Client: How can a nanobody grip a site that mixes greasy methionines, prolines and aromatic rings with polar side chains and exposed backbone? My target is a PPOX class F420-dependent oxidoreductase from Streptomyces.

Target sequence: MTGLPPELRDLIESGPMAHLSTINPDGSPQVTVIWIGLDGDDLVSGHMSHHLKLRNIERDPRVVLSFDAPRVPGVLLNAYAVVRARASVQPSDDTWDLLNRLAKVYMAPDAEFPAPKGSGYIVRYSVERIGGVGPWASPSP

Starting nanobody: QVQLQESGGGLVQAGGSLRLSCAASGSSSSSQVFTWYRQAPGKQREWVATMGVDGSLYYASSVEGRFTLSRDNAKNTVYLQMNSLKPEDTAVYYCNLAVDKKRYWGQGTQVTVSS

This is the structural model for those sequences.
Amino acid sequence: MTGLPPELRDLIESGPMAHLSTINPDGSPQVTVIWIGLDGDDLVSGHMSHHLKLRNIERDPRVVLSFDAPRVPGVLLNAYAVVRARASVQPSDDTWDLLNRLAKVYMAPDAEFPAPKGSGYIVRYSVERIGGVGPWASPSP
Amino acid sequence: QVQLQESGGGLVQAGGSLRLSCAASGSSSSSQVFTWYRQAPGKQREWVATMGVDGSLYYASSVEGRFTLSRDNAKNTVYLQMNSLKPEDTAVYYCNLAVDKKRYWGQGTQVTVSS
Repeated sequence: MTGLPPELRDLIESGPMAHLSTINPDGSPQVTVIWIGLDGDDLVSGHMSHHLKLRNIERDPRVVLSFDAPRVPGVLLNAYAVVRARASVQPSDDTWDLLNRLAKVYMAPDAEFPAPKGSGYIVRYSVERIGGVGPWASPSP
Repeated sequence: QVQLQESGGGLVQAGGSLRLSCAASGSSSSSQVFTWYRQAPGKQREWVATMGVDGSLYYASSVEGRFTLSRDNAKNTVYLQMNSLKPEDTAVYYCNLAVDKKRYWGQGTQVTVSS
């Protein structure tokens, strides 16, 4: 494994709207919007509270993430990425620092995360499969 | 063009309530961070509350339990319900919206709490 496709790295680093799907106790899907970042070949997100999505992951680590690529003029169908992953939740003293790093991507280059520093949770996503439509998807036979 | 419109400020007696509104127009993105700040005369601007992109709510310790954020997605409007107001809450309240890698500020709305 030499890492994530470069084009997927570029998409994630651009600050896309990331939809995270988790599995509720009754087996139904939960979908939420999150900020997403990279740590090596893993995806990461930070959360200052122990939300339902985190409790869902702790019970069932199977998740799917979805990201739209930016609209390209003259192209009818935008590309998008779908990432199947296994996620883990860790309490962390570094959660605010992660959110602050992402604030510079999602909010503004000079932004700070607008909440007090503190501990929280980091979710790490170990990528199992990459799909969707675009250069990050495996070629079809 | 993104524009923010604050409303709901006014004069109220201590122990009273006000609801501030911050309505955003000119943006269709749902990846938005709304933040309330306040600034009392002669003081630095102070963080009050944040509604994060995932719906997480954050409050300054000075207002937690008294102030509540909520959202009307159809109107792209965030509300700050302020209960049990104290004279120390007197300030100009500013809404900030971060969207599409830019930040926008409203003009502010005055809240005055008399003893």

Consultant: It has to cover the nonpolar surface while finding hydrogen-bond partners for the polar groups it buries. Every structure and outcome here is computed rather than measured, with each effect judged by comparing predicted interfaces. Residues are numbered sequentially along each chain, without an antibody scheme. Each step is compared with the working design, the best so far.

Client: What does K101Y do in the binder's CDR3 loop?

Consultant: It is predicted to be strongly deleterious and is dropped. K101 hydrogen-bonds to the backbone of target S14, whereas the tyrosine variant has no reliable placement. A rigid ring may be unable to replace lysine's flexible reach.

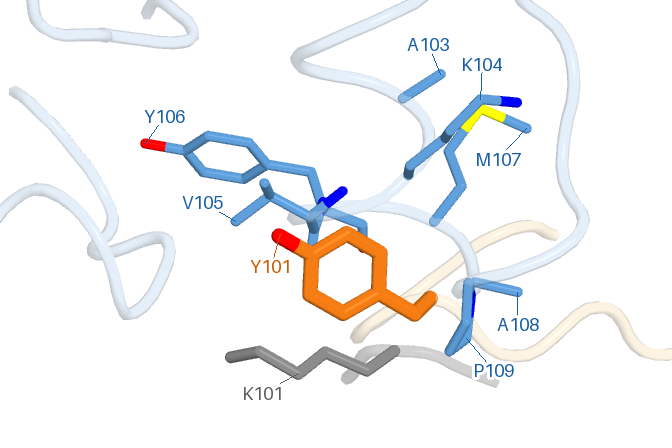
K101Y overlaid on the earlier pose near target Y106 and M107, with the old side chain gray, the new one orange and target residues blue. In every panel, a dashed line is a polar contact in that particular model; a bond that most other predictions lack is treated as absent in the text.

Client: And T50H with Y58I, in CDR2?

Consultant: By the model, this variant is far less likely to bind, so neither stays. T50 hydrogen-bonds to the backbone of target P114, and Y58 lies against target M48, F113 and A115. The variant cannot be positioned confidently, and either mutation could be responsible.

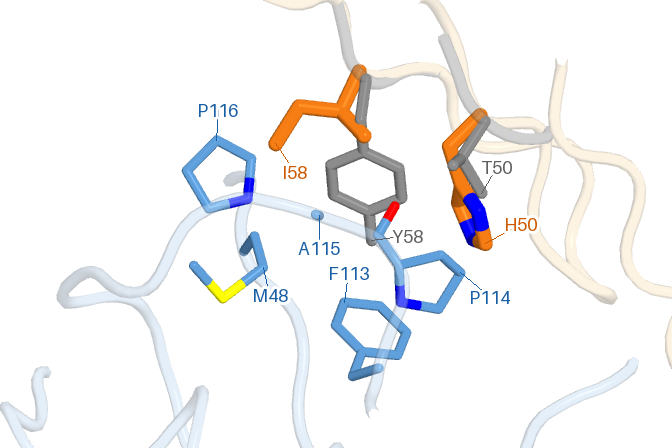
T50H and Y58I overlaid on the earlier pose, beside target M48 and F113 to P116.

Client: What about R103M in CDR3?

Consultant: The modelled interface improves, and M103 enters the working design. Arginine touches target A108 and A111 and forms a salt bridge with D110. Methionine rests on target M107 and A108, while binder S31 gains contact with target M17. Nonpolar packing may be worth more here than the charge pair.

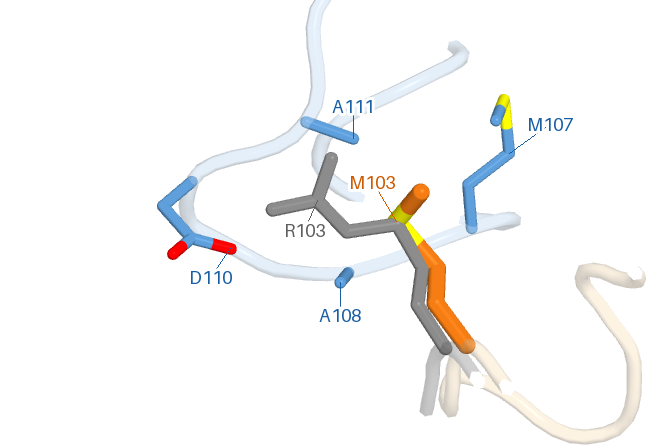
R103M with target M107, A108, D110 and A111.

Client: How does D54N fare in CDR2?

Consultant: The modelled interface deteriorates sharply, so D54 stays. Its salt bridge to target K53 gives way to asparagine contact with target T32, and binder S56 loses its hydrogen bond to target H51. Removing the charge may unsettle this polar corner, despite contacts gained elsewhere with target V105, M107 and A111.

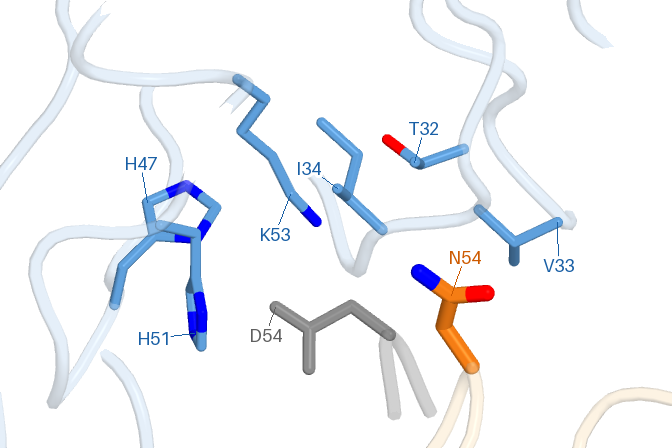
D54N with target T32, H51 and K53.

Client: Suppose CDR3 takes K101L and K102W?

Consultant: The pair is predicted to be highly deleterious and is discarded. In the working design, K101 bonds to the backbone of target S14, and the two lysines make main-chain hydrogen bonds with target Y106 and M107. The variant's pose is uncertain. Main-chain bonds need no particular side chain, but these replacements might distort the loop presenting them.

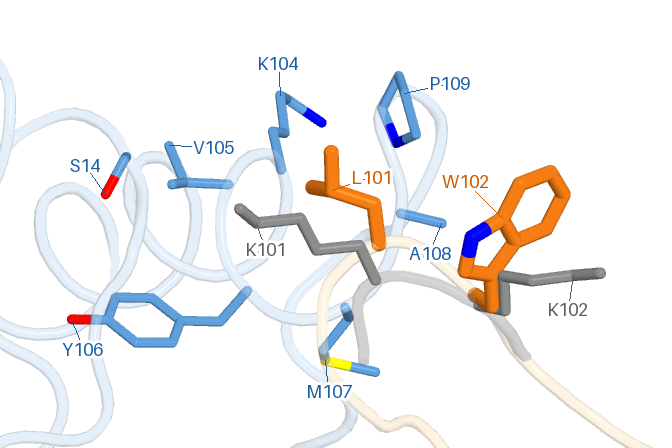
K101L and K102W superimposed on the earlier pose, near target S14, Y106 and M107.

Client: What happens with V53F and S56D in CDR2?

Consultant: The nanobody is more likely to bind, by the model, and both carry forward. F53 keeps valine's contacts with target I34 and W35 and also reaches L99. D56 hydrogen-bonds to target S49 as well as serine's partner, H51. Binder S31 gains a bond to target W35, and binder Y58 reaches target P116. Extra packing and polar pairing may both contribute. Binder D54 loses its salt bridge, so that bridge is apparently dispensable in this setting.

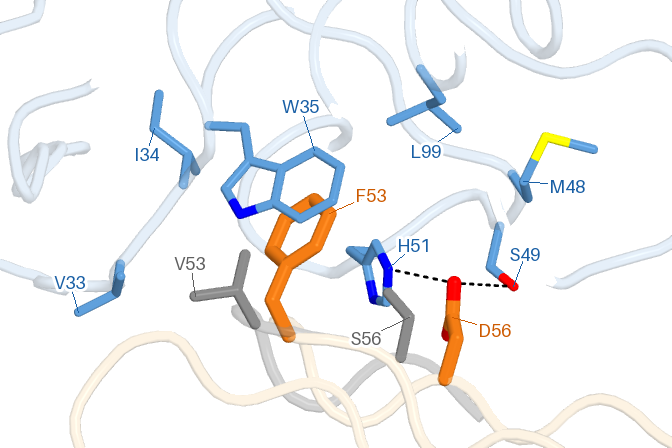
V53F and S56D with target I34, W35, S49, H51 and L99.

Client: And Y58T alone, further along CDR2?

Consultant: It is predicted to be deleterious, so tyrosine remains. Y58 spans target M48, F113, A115 and P116, while threonine reaches only A115. Binder D56 gains a bond to the backbone of target M48, but the ring's broad coverage seems to matter more.

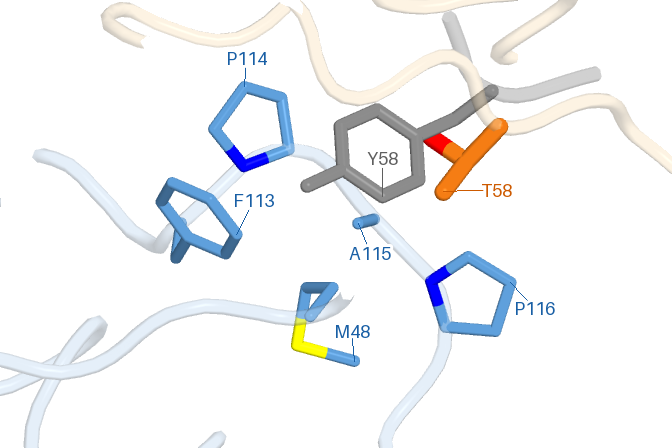
Y58T with target M48, F113, A115 and P116.

Client: What about S28D in CDR1 with G52F in CDR2?

Consultant: Together they are predicted to be roughly neutral, leaving the working design unchanged. Position 28 has no stable target contact either way. Unlike glycine, F52 packs against target W35 and F113. However, binder S31 and V33 lose their interactions with target W35, and binder F53 trades target L99 for target V33. Gains and losses may cancel.

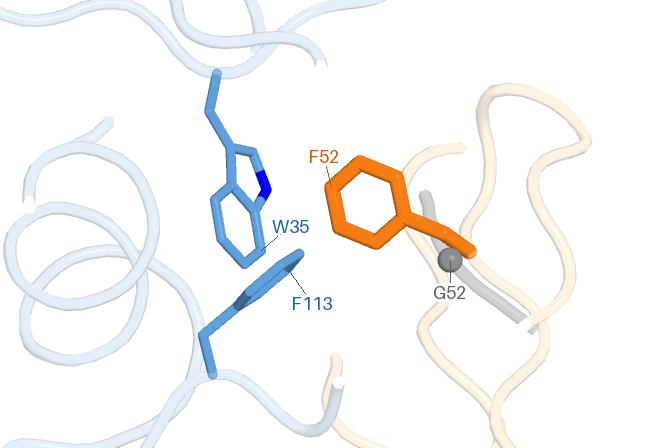
G52F with target W35 and F113.

Client: How about V33M in the binder's CDR1, with F53I?

Consultant: The modelled interface deteriorates, and neither is kept. M33 adds target P114 to valine's contacts with W35 and M107, while I53 keeps target I34 and W35 but loses L99. Hydrogen bonds from binder S31 to target W35 and binder K102 to target M107 also disappear. The longer methionine might displace its neighbours, though its effect is not isolated.

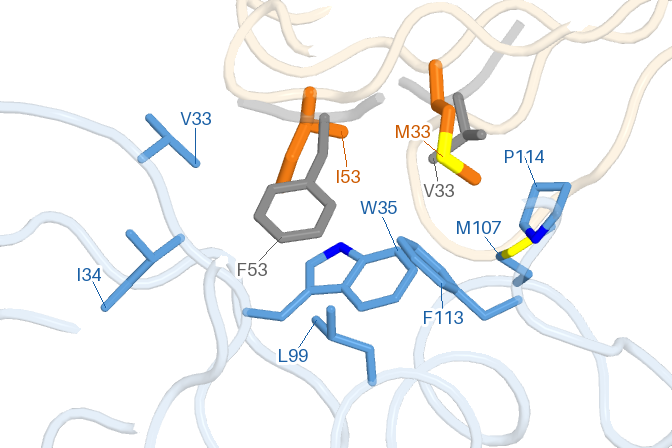
F53I and V33M with target I34, W35, L99, M107 and P114.

Client: What if T50S, D56E, Y58D and K101L come together?

Consultant: Binding becomes much less likely, by the model, and the set is dropped. The original residues engage target P114, the S49 and H51 pair, the patch around F113, and S14, respectively. No dependable pose emerges for the variant. Placing a charge on Y58's nonpolar patch is one plausible cost among several.

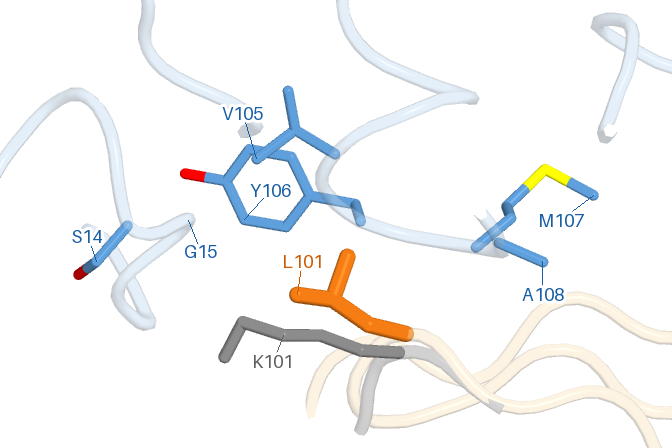
K101L overlaid on the earlier pose, near target S14, G15 and Y106.

Client: And S30Y, D56H, A98M and D100W, across all three loops?

Consultant: They are predicted to be strongly deleterious, so none is adopted. Beforehand, binder S30 and D100 only graze target M17 and Y106, respectively, while A98 sits against target M107 and D56 bonds to target S49 and H51. The larger residues may crowd the interface, but without a trustworthy pose the contacts cannot say.

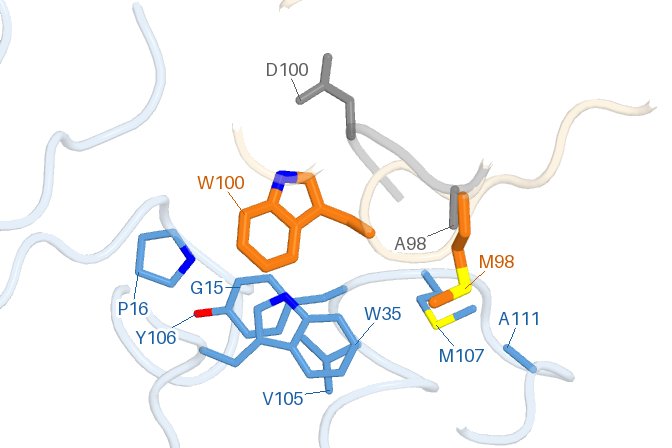
D100W and A98M superimposed on the earlier pose, near target W35, Y106 and M107.

Client: What does D56E do alongside A98D?

Consultant: The variant is far less likely to bind, by the model, and is set aside. Its placement is unresolved. Glutamate could overshoot aspartate's partners, target S49 and H51, while D98 puts a charge where alanine meets the greasy target M107. Either could account for the result.

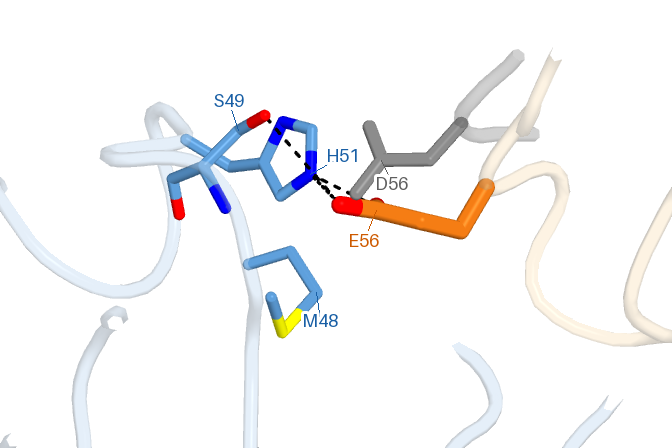
D56E overlaid on the earlier pose, beside target M48, S49 and H51.

Client: How about T35S in CDR1, with F53M, Y58L and A98G?

Consultant: The modelled interface deteriorates, so the working design stands. Binder position 35 only brushes target P114 either way. M53 touches target V33 and W35 but gives up I34 and L99, L58 loses target A115 and P116, and G98 scarcely reaches target M107. Binder K101 also loses its bonds to target S14 and Y106. Thinner packing and lost bonds probably outweigh binder D54's new links to target H47 and K53.

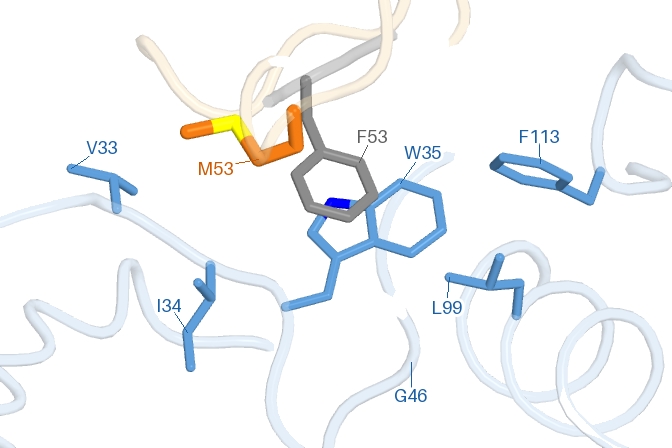
F53M with target V33, I34, W35 and L99.

Client: What about S28N, S31G and V33I in CDR1, with G52F?

Consultant: This combination is predicted to be beneficial and becomes the working design. N28 makes no lasting contact, and G31 only skims target M17, without serine's bond to W35. I33 retains target W35 and M107, and F52 adds packing against W35 and F113. Binder F53 exchanges target L99 for M17 and V33.

When G52F accompanies S28D, binder position 33 loses target W35, whereas here it holds on. Isoleucine may suit the new ring better, but no variant separates these mutations.

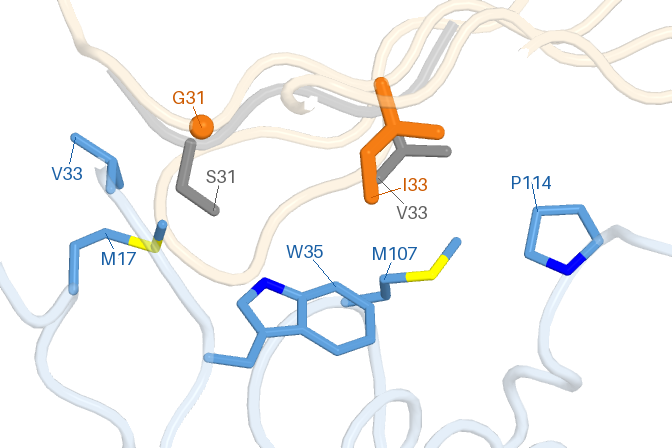
V33I and S31G with target M17, W35 and M107.

Client: And D56F in CDR2?

Consultant: The modelled interface deteriorates greatly, so aspartate stays. Phenylalanine touches target H51, but its side chain cannot make aspartate's hydrogen bonds to S49 and H51. Binder D54 also loses its hold on target H51, and binder K101 its main-chain bond to target Y106. This spot appears to need a polar partner.

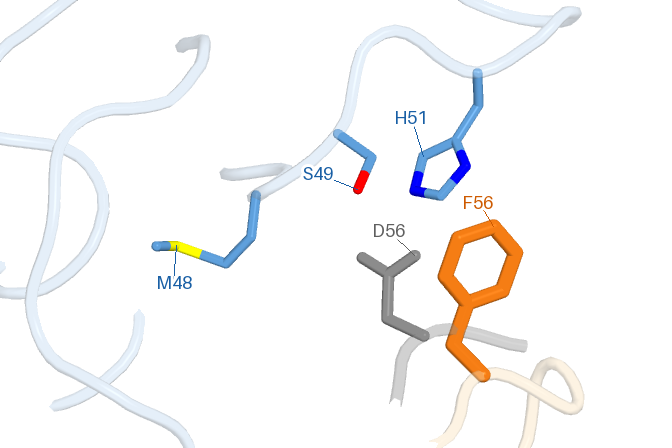
D56F with target M48, S49 and H51.

Client: Which design comes out best overall?

Consultant: The one carrying S28N, S31G, V33I, G52F, V53F, S56D and R103M. By the model, it is far more likely to bind than the starting nanobody, and its interface is predicted with confidence.

Final sequence: QVQLQESGGGLVQAGGSLRLSCAASGSNSSGQIFTWYRQAPGKQREWVATMFFDGDLYYASSVEGRFTLSRDNAKNTVYLQMNSLKPEDTAVYYCNLAVDKKMYWGQGTQVTVSS

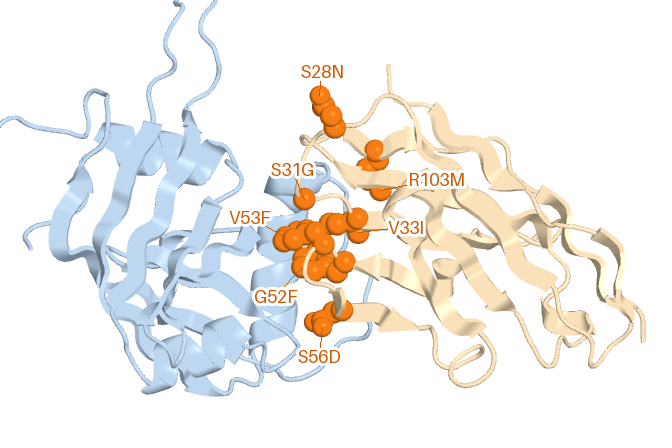
The whole final complex, with the target pale blue, the binder pale orange and side chains that differ from the start as orange spheres.

Client: So what does this target want from a binder?

Consultant: The predictions favor broad nonpolar coverage. Binder I33 and the aromatic F52 and F53 gather around target W35, although their gains come only in combinations. The ring of Y58 covers target M48, F113, A115 and P116, while small A98 and flexible M103 meet target M107.

They also favor well-placed hydrogen bonds around that packing. Binder T50 and framework W47 hold the backbone of target P114. The short, acidic D54 and D56 engage target H51, with D56 also reaching S49, and binder K101 bonds to the target backbone at S14, G15 and Y106.

The predictions argue against neutralizing D54, shrinking Y58, or putting an aromatic ring at binder position 56 or 101. Bulk or charge at 98 also looks risky, though that evidence comes only from combined mutations.